# Fitting a helical minibinder to an Impact N-terminal domain-containing protein

A polar surface is hard to bind, because every charge or backbone group that gets covered gives up water and needs a new partner. The site on this Impact N-terminal domain-containing protein from Parabasalia posed that problem, with an acidic loop, a short polar strand and a few hydrophobic side chains. All structures and outcomes here came from computation, and no affinity was measured.

Target sequence: MAYCLDDPPEIFTGEPFTEKKSKFQAYCAKCESIQDVCLFRDTLLDNPKIEQATHNILAYITPEEEGFDDDGETHAGTQVLQMMQLAGAKDCAVMVSRWFGGVLLHGDRFRIINTMALNVLKDNGFIPEKNEKDGKKDEKAGKGKKGKKK

Starting minibinder, 88 residues: MSREEKRRLIEELKEDAEYSLENLLALQEKRLSEIEAFIADGSEESLRGAEKLYNYMMRKGYFFYEEYSEIWREISELERELEREERQ

Backbone model:
């Protein structure tokens, strides 16, 4: 298609986060097709700061298919997709950008990435609310395991 | 951190280094296939997309080197700490 002739989806931006010099930023959008996901990613990557991120981790769930792209951050895209599935997200995509700061975060990077993806999706209405909540819900079901009940 | 925790972390870091090389190779193969699809389309816009994706792919090699070298720097630091503790 005359590449990107369609209007891109509205992109929501989460709050940035920095830990041990690594910077993280999450983005999400409503995506009802793989073309929407491609437009979401291409629009973000037109920004030079995002294009130059160390990793731009993508995950998406549409009626047609679900998928991810780790962009070099091994396992991160799969873990974000699993979180989205457990949280009940649908018809959306999320990207978490990371600029490596020179200090390894080890396993903490996955917790940060998943938390940021969840928060941007939740703050923008892509995650169904839990039944018991009640502001603090705990949770028994681990992460989202049961999910939705309140 | 205990000596045993340090030894465990060293092993985890070595595994991370091995996986990071394998993942770079897989990522580069995926990006090359995407570039080939743009080139096969052949329009001016697709060829510009191929160039952007090629440049994006090349930066990942540089980022790999940055992260990989930091993994080995941490391994070396932990090994020196263990050596100092053994001399006590």
């Amino acid at each position: 298609m005359a590449y990107c002739l369609d209007d891109p989806p509205e992109i929501f931006t989460g709050e940035p986060f920095t830990e041990k010099k690594s910077k993280f930023q999450a983005y999400c959008a409503k995506c009802e097709s793989i073309q929407d996901v491609c437009l979401f990613r291409d629009t973000l990557l037109d920004n030079p700061k995002i294009e130059q991120a160390t990793h731009n981790i993508l995950a998406y769930i549409t009626p047609e298919e679900e998928g991810f792209d780790d962009d070099g951050e091994t396992h991160a895209g799969t873990q974000v997709l699993q979180m989205m599935q457990l949280a009940g997200a649908k018809d959306c995509a999320v990207m978490v950008s990371r600029w490596f700061g020179g200090v390894l975060l080890h396993g903490d990077r996955f917790r940060i990435i998943n938390t940021m993806a969840l928060n941007v999706l939740k703050d923008n209405g892509f995650i169904p609310e839990k039944n018991e909540k009640d502001g603090k819900k705990d949770e028994k079901a681990g992460k989202g395991k049961k999910g939705k009940k309140k | 951190m205990s000596r045993e925790e340090k030894r465990r972390l060293i092993e985890e870091l070595k595994e991370d280094a091995e996986y990071s090389l394998e993942n770079l190779l897989a990522l580069q193969e995926k990006r090359l296939s995407e570039i080939e699809a743009f080139i096969a389309d052949g329009s001016e816009e697709s060829l510009r997309g191929a160039e952007k994706l090629y440049n994006y792919m090349m930066r990942k090699g540089y980022f790999f080197y940055e992260e990989y070298s930091e993994i080995w720097r941490e391994i070396s630091e932990l090994e020196r700490e263990l050596e100092r503790e053994e001399r006590q």

Each mutant was made from the current lead, meaning the best design so far, and compared with it. Residues belong to the binder unless marked as the target's.

## The acidic loop and the hydrophobic patch

R31W/S43T changed an arginine that formed salt bridges with target D69 and D71, plus a loop serine with no steady contact. The mutant was predicted to bind worse. Neither new residue engaged the target and the binder shifted, plausibly because tryptophan could not replace the charge pairing.

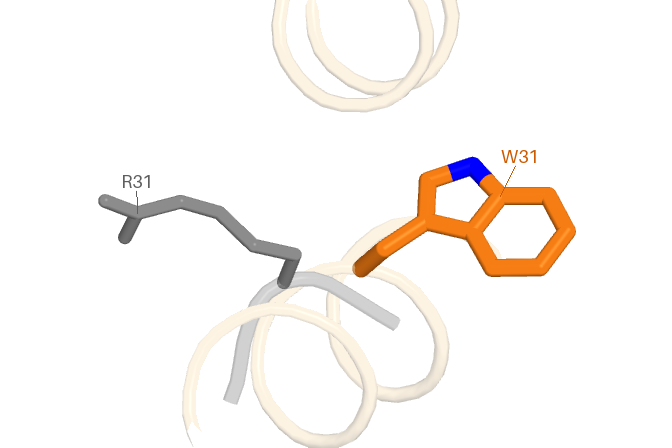
R31W is shown with the old binder laid onto the new pose, the old side chain gray and the new one orange, with no target residue (otherwise blue) near enough to draw. Only one of the repeated predictions is pictured each time, with dashes for its possible hydrogen bonds; some don't hold up in repeat predictions, and the text doesn't count them.

E67K/E74R reversed two charges on helix 2. E67 had hydrogen-bonded to target H55 and rested on F100, while E74 did likewise with target H106 and L104. According to the prediction, this mutant bound far worse than the current lead. It could not be placed reliably, so contacts offered no explanation.

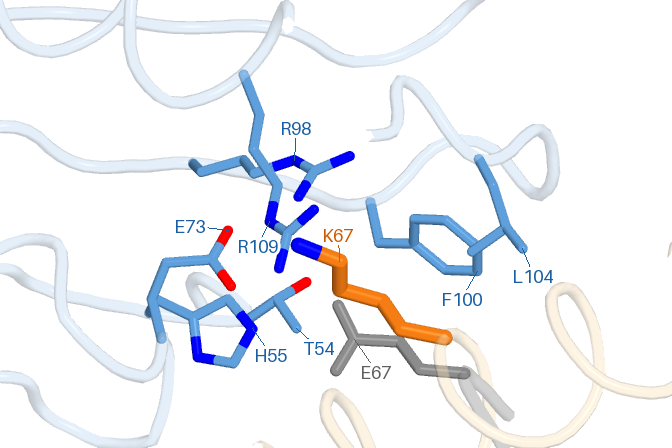
E67K is laid onto the earlier pose, near target H55, E73, R98 and F100.

L13S/F38I/E74Q altered E74 along with L13, which lay against target H106, and F38, which grazed target Y3. The computed verdict was a loss. Q74 kept the hydrogen bond but left target L104, and S13 and I38 made no steady contact, suggesting that lost packing mattered.

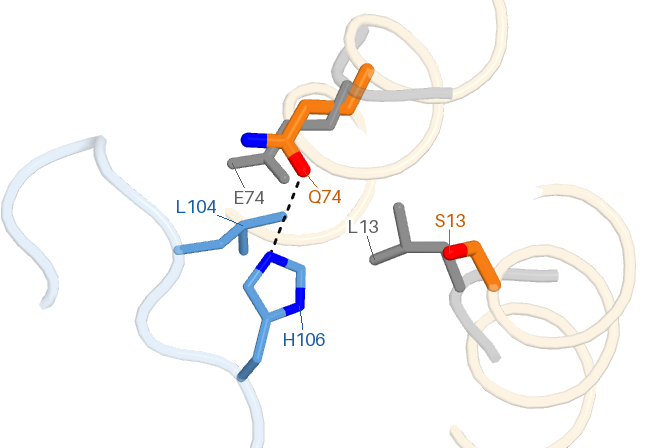
E74Q and L13S are shown with target L104 and H106.

## The short strand and the neighbouring aspartates

L13V/K60N/F63H shortened the leucine beside target H106 and changed two strand-facing residues. K60 had bonded to the backbone of target A53 and T54 and paired with D71, while F63 covered target Q52 through T54. Swapped into the current lead, the changes impaired predicted binding. H63 gained a backbone hydrogen bond to target Q52, but V13 made only glancing contact and N60 bonded only to target D71. Asparagine was probably too short to do lysine's job.

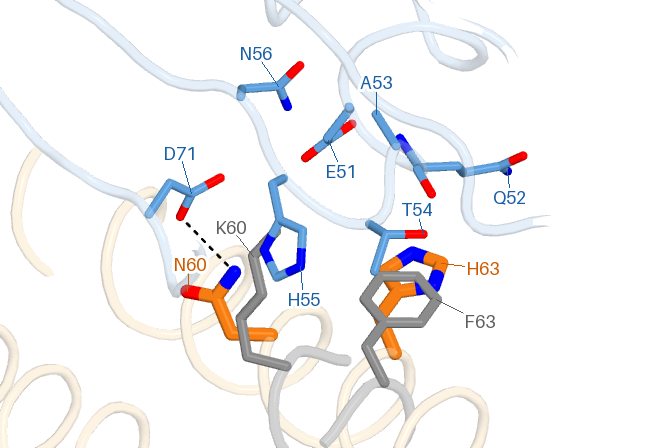
F63H and K60N are shown with target Q52, A53, T54 and D71.

R31E/I71T/E74A replaced the arginine paired with target D69 and D71 and two residues lying on target L104. Its modelled binding fell far short of the current lead's. No dependable pose emerged, though placing an acid beside acids while thinning the hydrophobic contact seemed a likely cause.

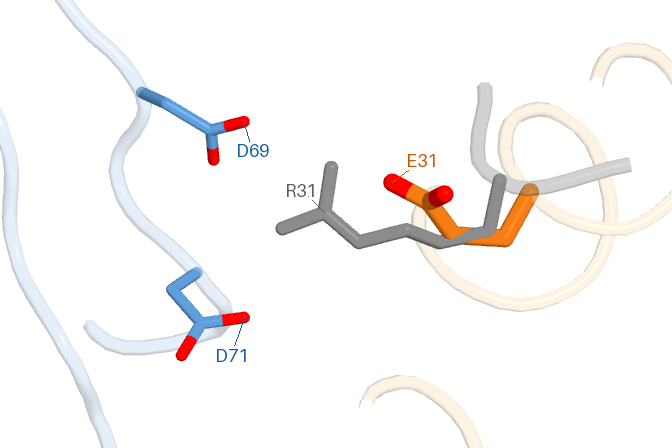
R31E is laid onto the earlier pose, beside target D69 and D71.

L27I/R31Q/F38N changed that arginine again, with L27, which leaned on target D71, and F38, near target Y3. The mutant was expected to bind worse. None of the new residues held a contact, and K30 lost its salt bridge to target D69, pointing to a looser grip on the acidic loop.

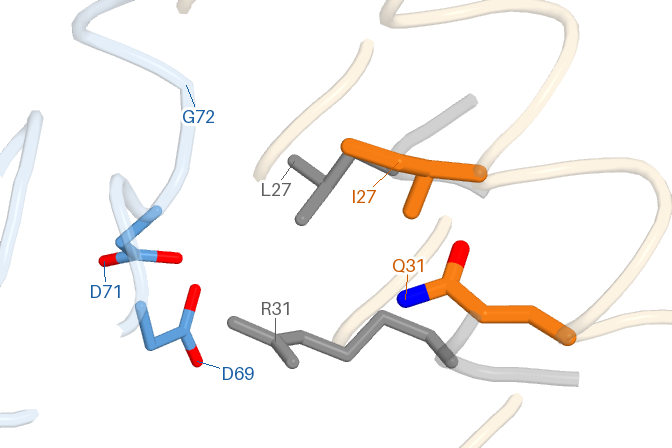
R31Q and L27I are shown with target D69, D71 and G72.

L27Q/E29A/R59A replaced the leucine on target D71, the noncontacting E29, and R59, which paired with target E51 and touched Q52. The prediction put its binding below the current lead's. Q27 only brushed target D69 and D70, and A59 hardly reached target E51. Lost leucine packing may have contributed, but the changes were not separated.

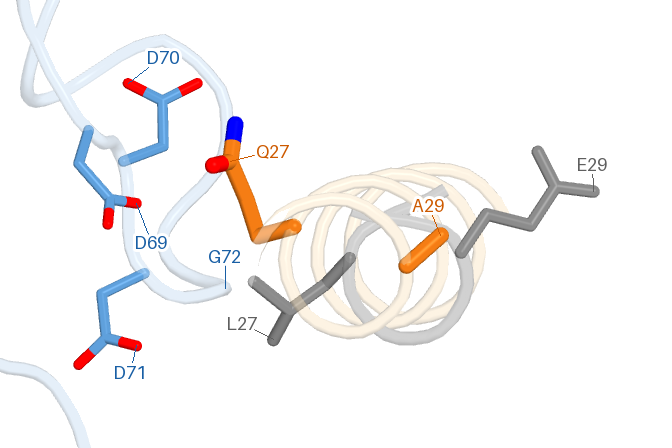
L27Q and E29A are shown with target D69 through G72.

S20I/K52R/F64Q changed two residues without steady contacts and K52, which paired with target D46. The computed verdict was a gain, and all three changes were carried forward. Q64 hydrogen-bonded to target H55 and the backbone of T54 and D71, R52 bridged target D42 and D46, and I20 stayed uninvolved. An amide can both donate and accept hydrogen bonds, which probably suited the gap between strand and loop, although the credit could not be divided.

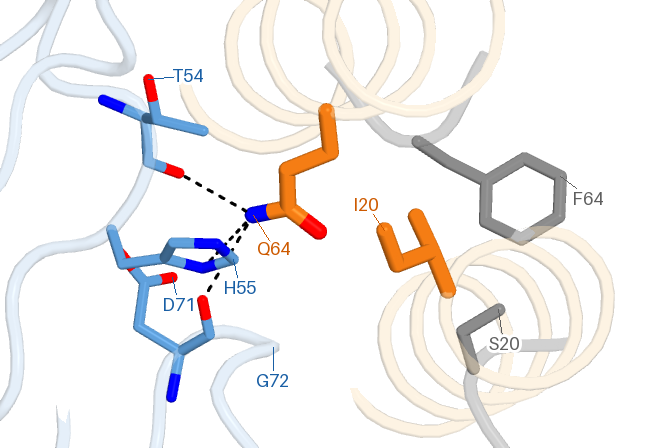
F64Q and S20I are shown with target T54, H55, D71 and G72.

## The helix 2 face and the rim

In Y19F/K60R/E74N, Y19 had skimmed target T74, H75 and R109, K60 had bonded to the backbone of target E51 and A53, and E74 had grazed target L104. Put into the current lead, the changes greatly impaired predicted binding. R60 kept those bonds and added others, including a salt bridge to target D71, while F19 and N74 remained marginal. The contacts did not explain the drop.

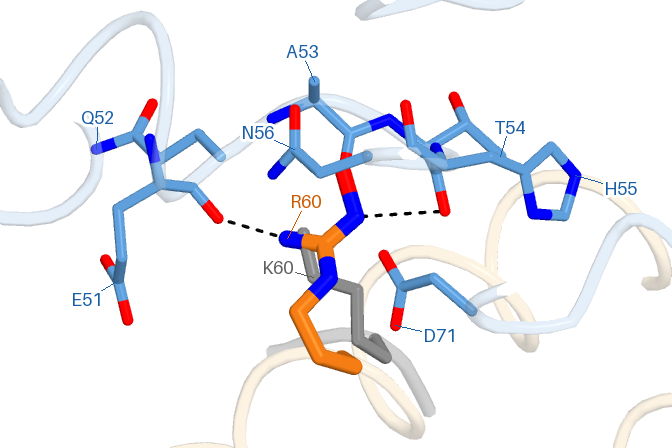
K60R is shown with target E51, A53, T54 and D71.

Y19F/E45D/E70R changed light contacts with target T74 and Y3, respectively, and a glutamate lying on target F100 and G102. In the model, it underperformed the current lead by a wide margin. With no trustworthy pose, the charge reversal at position 70 was only a suspect.

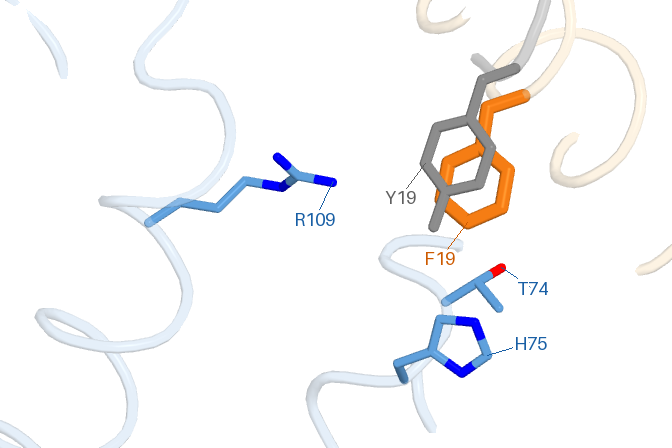
Y19F is shown with target T74, H75 and R109.

L13Y/F38S/E45G replaced L13, now just brushing target L104 and H106, F38, which sat on target A2 and Y3, and E45, which grazed target Y3. The mutant was predicted to bind far worse. Y13 settled against target H106, but S38 and G45 had no steady partners. Lost aromatic packing and a helix-weakening glycine were both plausible causes.

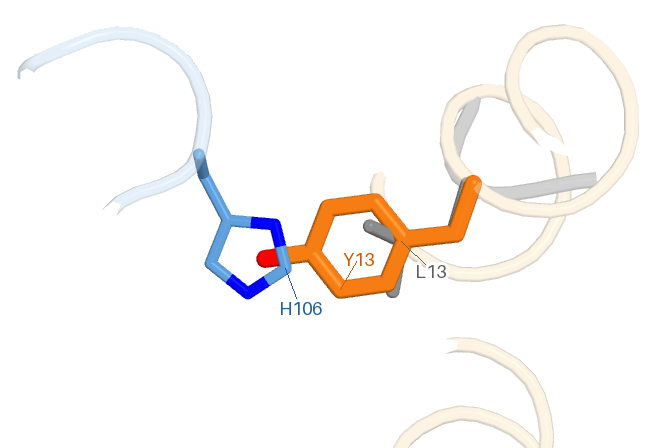
L13Y is shown beside target H106, with the old binder laid onto the new pose.

L27Y/L53S/E67L changed the leucine on target D71 and G72, the noncontacting L53, and E67, which paired with target R98 and touched F100. According to the prediction, binding was far worse than the current lead's. Placement was uncertain, but leucine could not have kept that salt bridge, and serine may have destabilised helix 2.

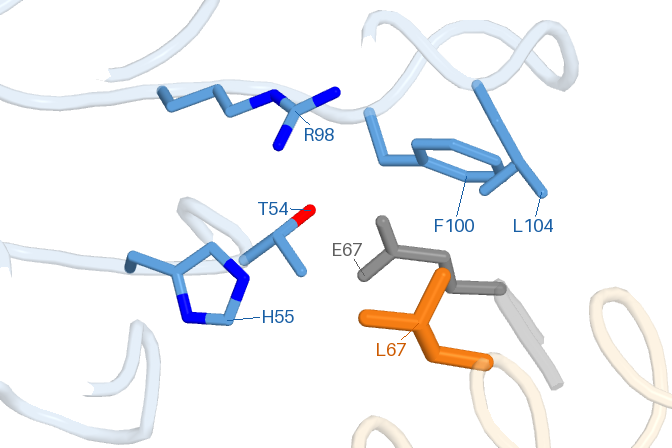
E67L is shown with target H55, R98 and F100.

## Where the acidic loop meets the strand

L27Q/G49L/L53I replaced the same leucine on target D71 and G72, plus two residues without steady contacts. It came out as a predicted loss. Q27 only skimmed the loop, and Q64 lost its hydrogen bond to target H55. L49 and I53 stayed off the target, though they may have disturbed the binder's own packing.

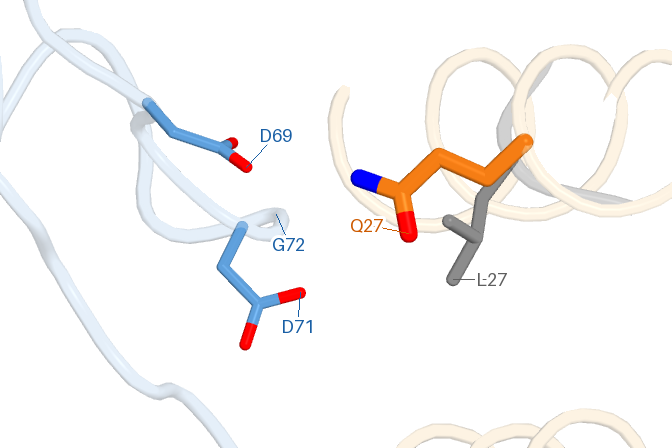
L27Q is shown with target D69, D71 and G72, with the old binder laid onto the new pose.

Y19F/L53M/Q64S changed the lightly engaged Y19, the noncontacting L53, and the glutamine linking target T54, H55 and D71. Introduced into the current lead, the changes weakened computed binding. F19 and M53 made only faint contacts and S64 made none, probably because serine was too short to span the gap.

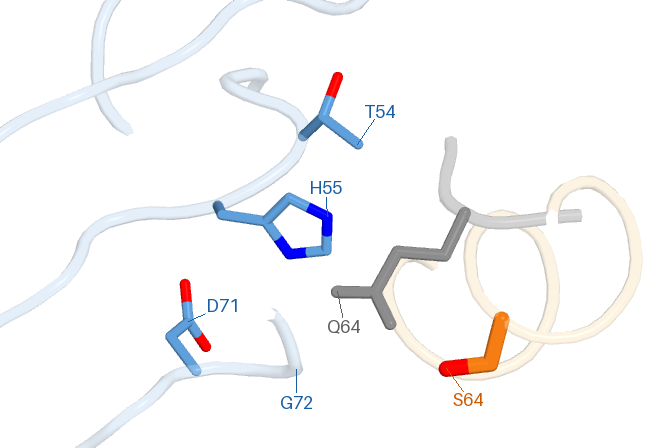
Q64S is shown with target T54, H55, D71 and G72.

L27D/E45F replaced the leucine against target D71 and G72 and the glutamate near target Y3. Its predicted binding trailed the current lead's. Neither new residue held a contact, and the acidic loop may have repelled D27.

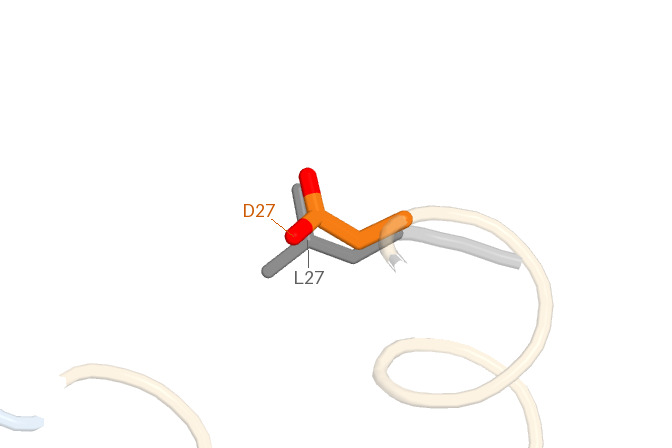
L27D is shown with the old binder laid onto the new pose and no target residue near enough to draw.

L27R/R31P/R59K changed that leucine, the arginine bridging target D69 and D71, and the arginine paired with target E51. The mutant was expected to bind worse. R27 took over both aspartate bridges, P31 made no contact, and K59 lay against target Q52. A proline within helix 1 likely outweighed the new charge pairing.

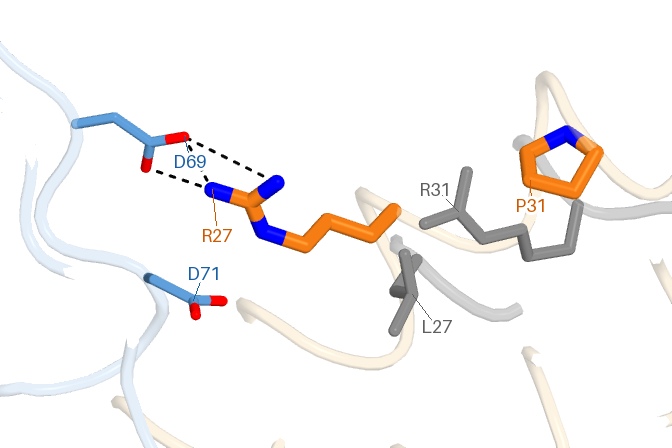
L27R and R31P are shown with target D69 and D71, with the old binder laid onto the new pose.

A26R/R59A changed an alanine with no steady contact and the arginine paired with target E51. According to the prediction, it bound better than the current lead, and both changes were kept. R26 formed a salt bridge with target D69, while A59 only grazed target E51 and Q52. The new bridge plausibly outweighed the lost one, although neither change was tested alone.

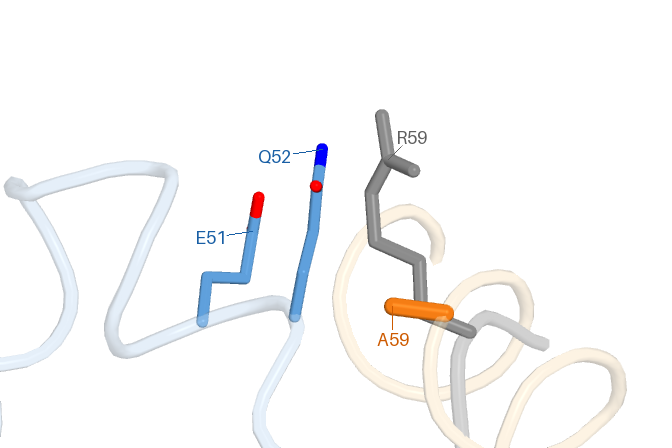
R59A is shown with target E51 and Q52.

## The whole interface

The best design carried S20I/A26R/K52R/R59A/F64Q and was predicted to bind far better than the start, with a confidently modelled interface.

Final sequence: MSREEKRRLIEELKEDAEYILENLLRLQEKRLSEIEAFIADGSEESLRGAERLYNYMMAKGYFQYEEYSEIWREISELERELEREERQ

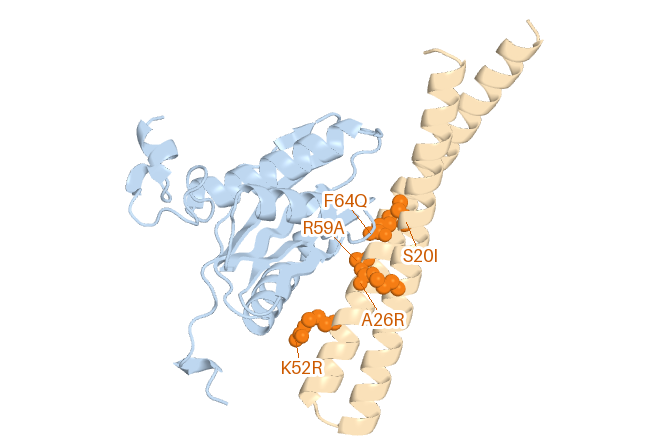
The final complex is shown with the target pale blue, the binder pale orange and the side chains that differ from the start as orange spheres.

The predictions favored a polar centre on helix 2, with side chains long enough to reach their partners. Y56 hydrogen-bonded to target N56 and D71, K60 reached the backbone of target E51 and A53, Q64 linked strand and loop, and E67 engaged target H55 and R98. Beside them, E70, I71 and E74 covered the target's F100 and L104 patch. On helix 1, L9 and L13 lay against target H106, D16 paired with target R109, and Y19 and N23 lined the acidic loop.

They also favored arginine facing target acids, as with R26 at target D69. R31, R52 and L27 made contacts in earlier leads, though not steady ones in the final model, and every mutant replacing L27 or R31 ranked lower. Since changes always came in groups, the cautions are inferences: avoid acids facing the acidic loop, positive charges at 67, 70 and 74, short side chains at 60 and 64, and new prolines or glycines within the helices.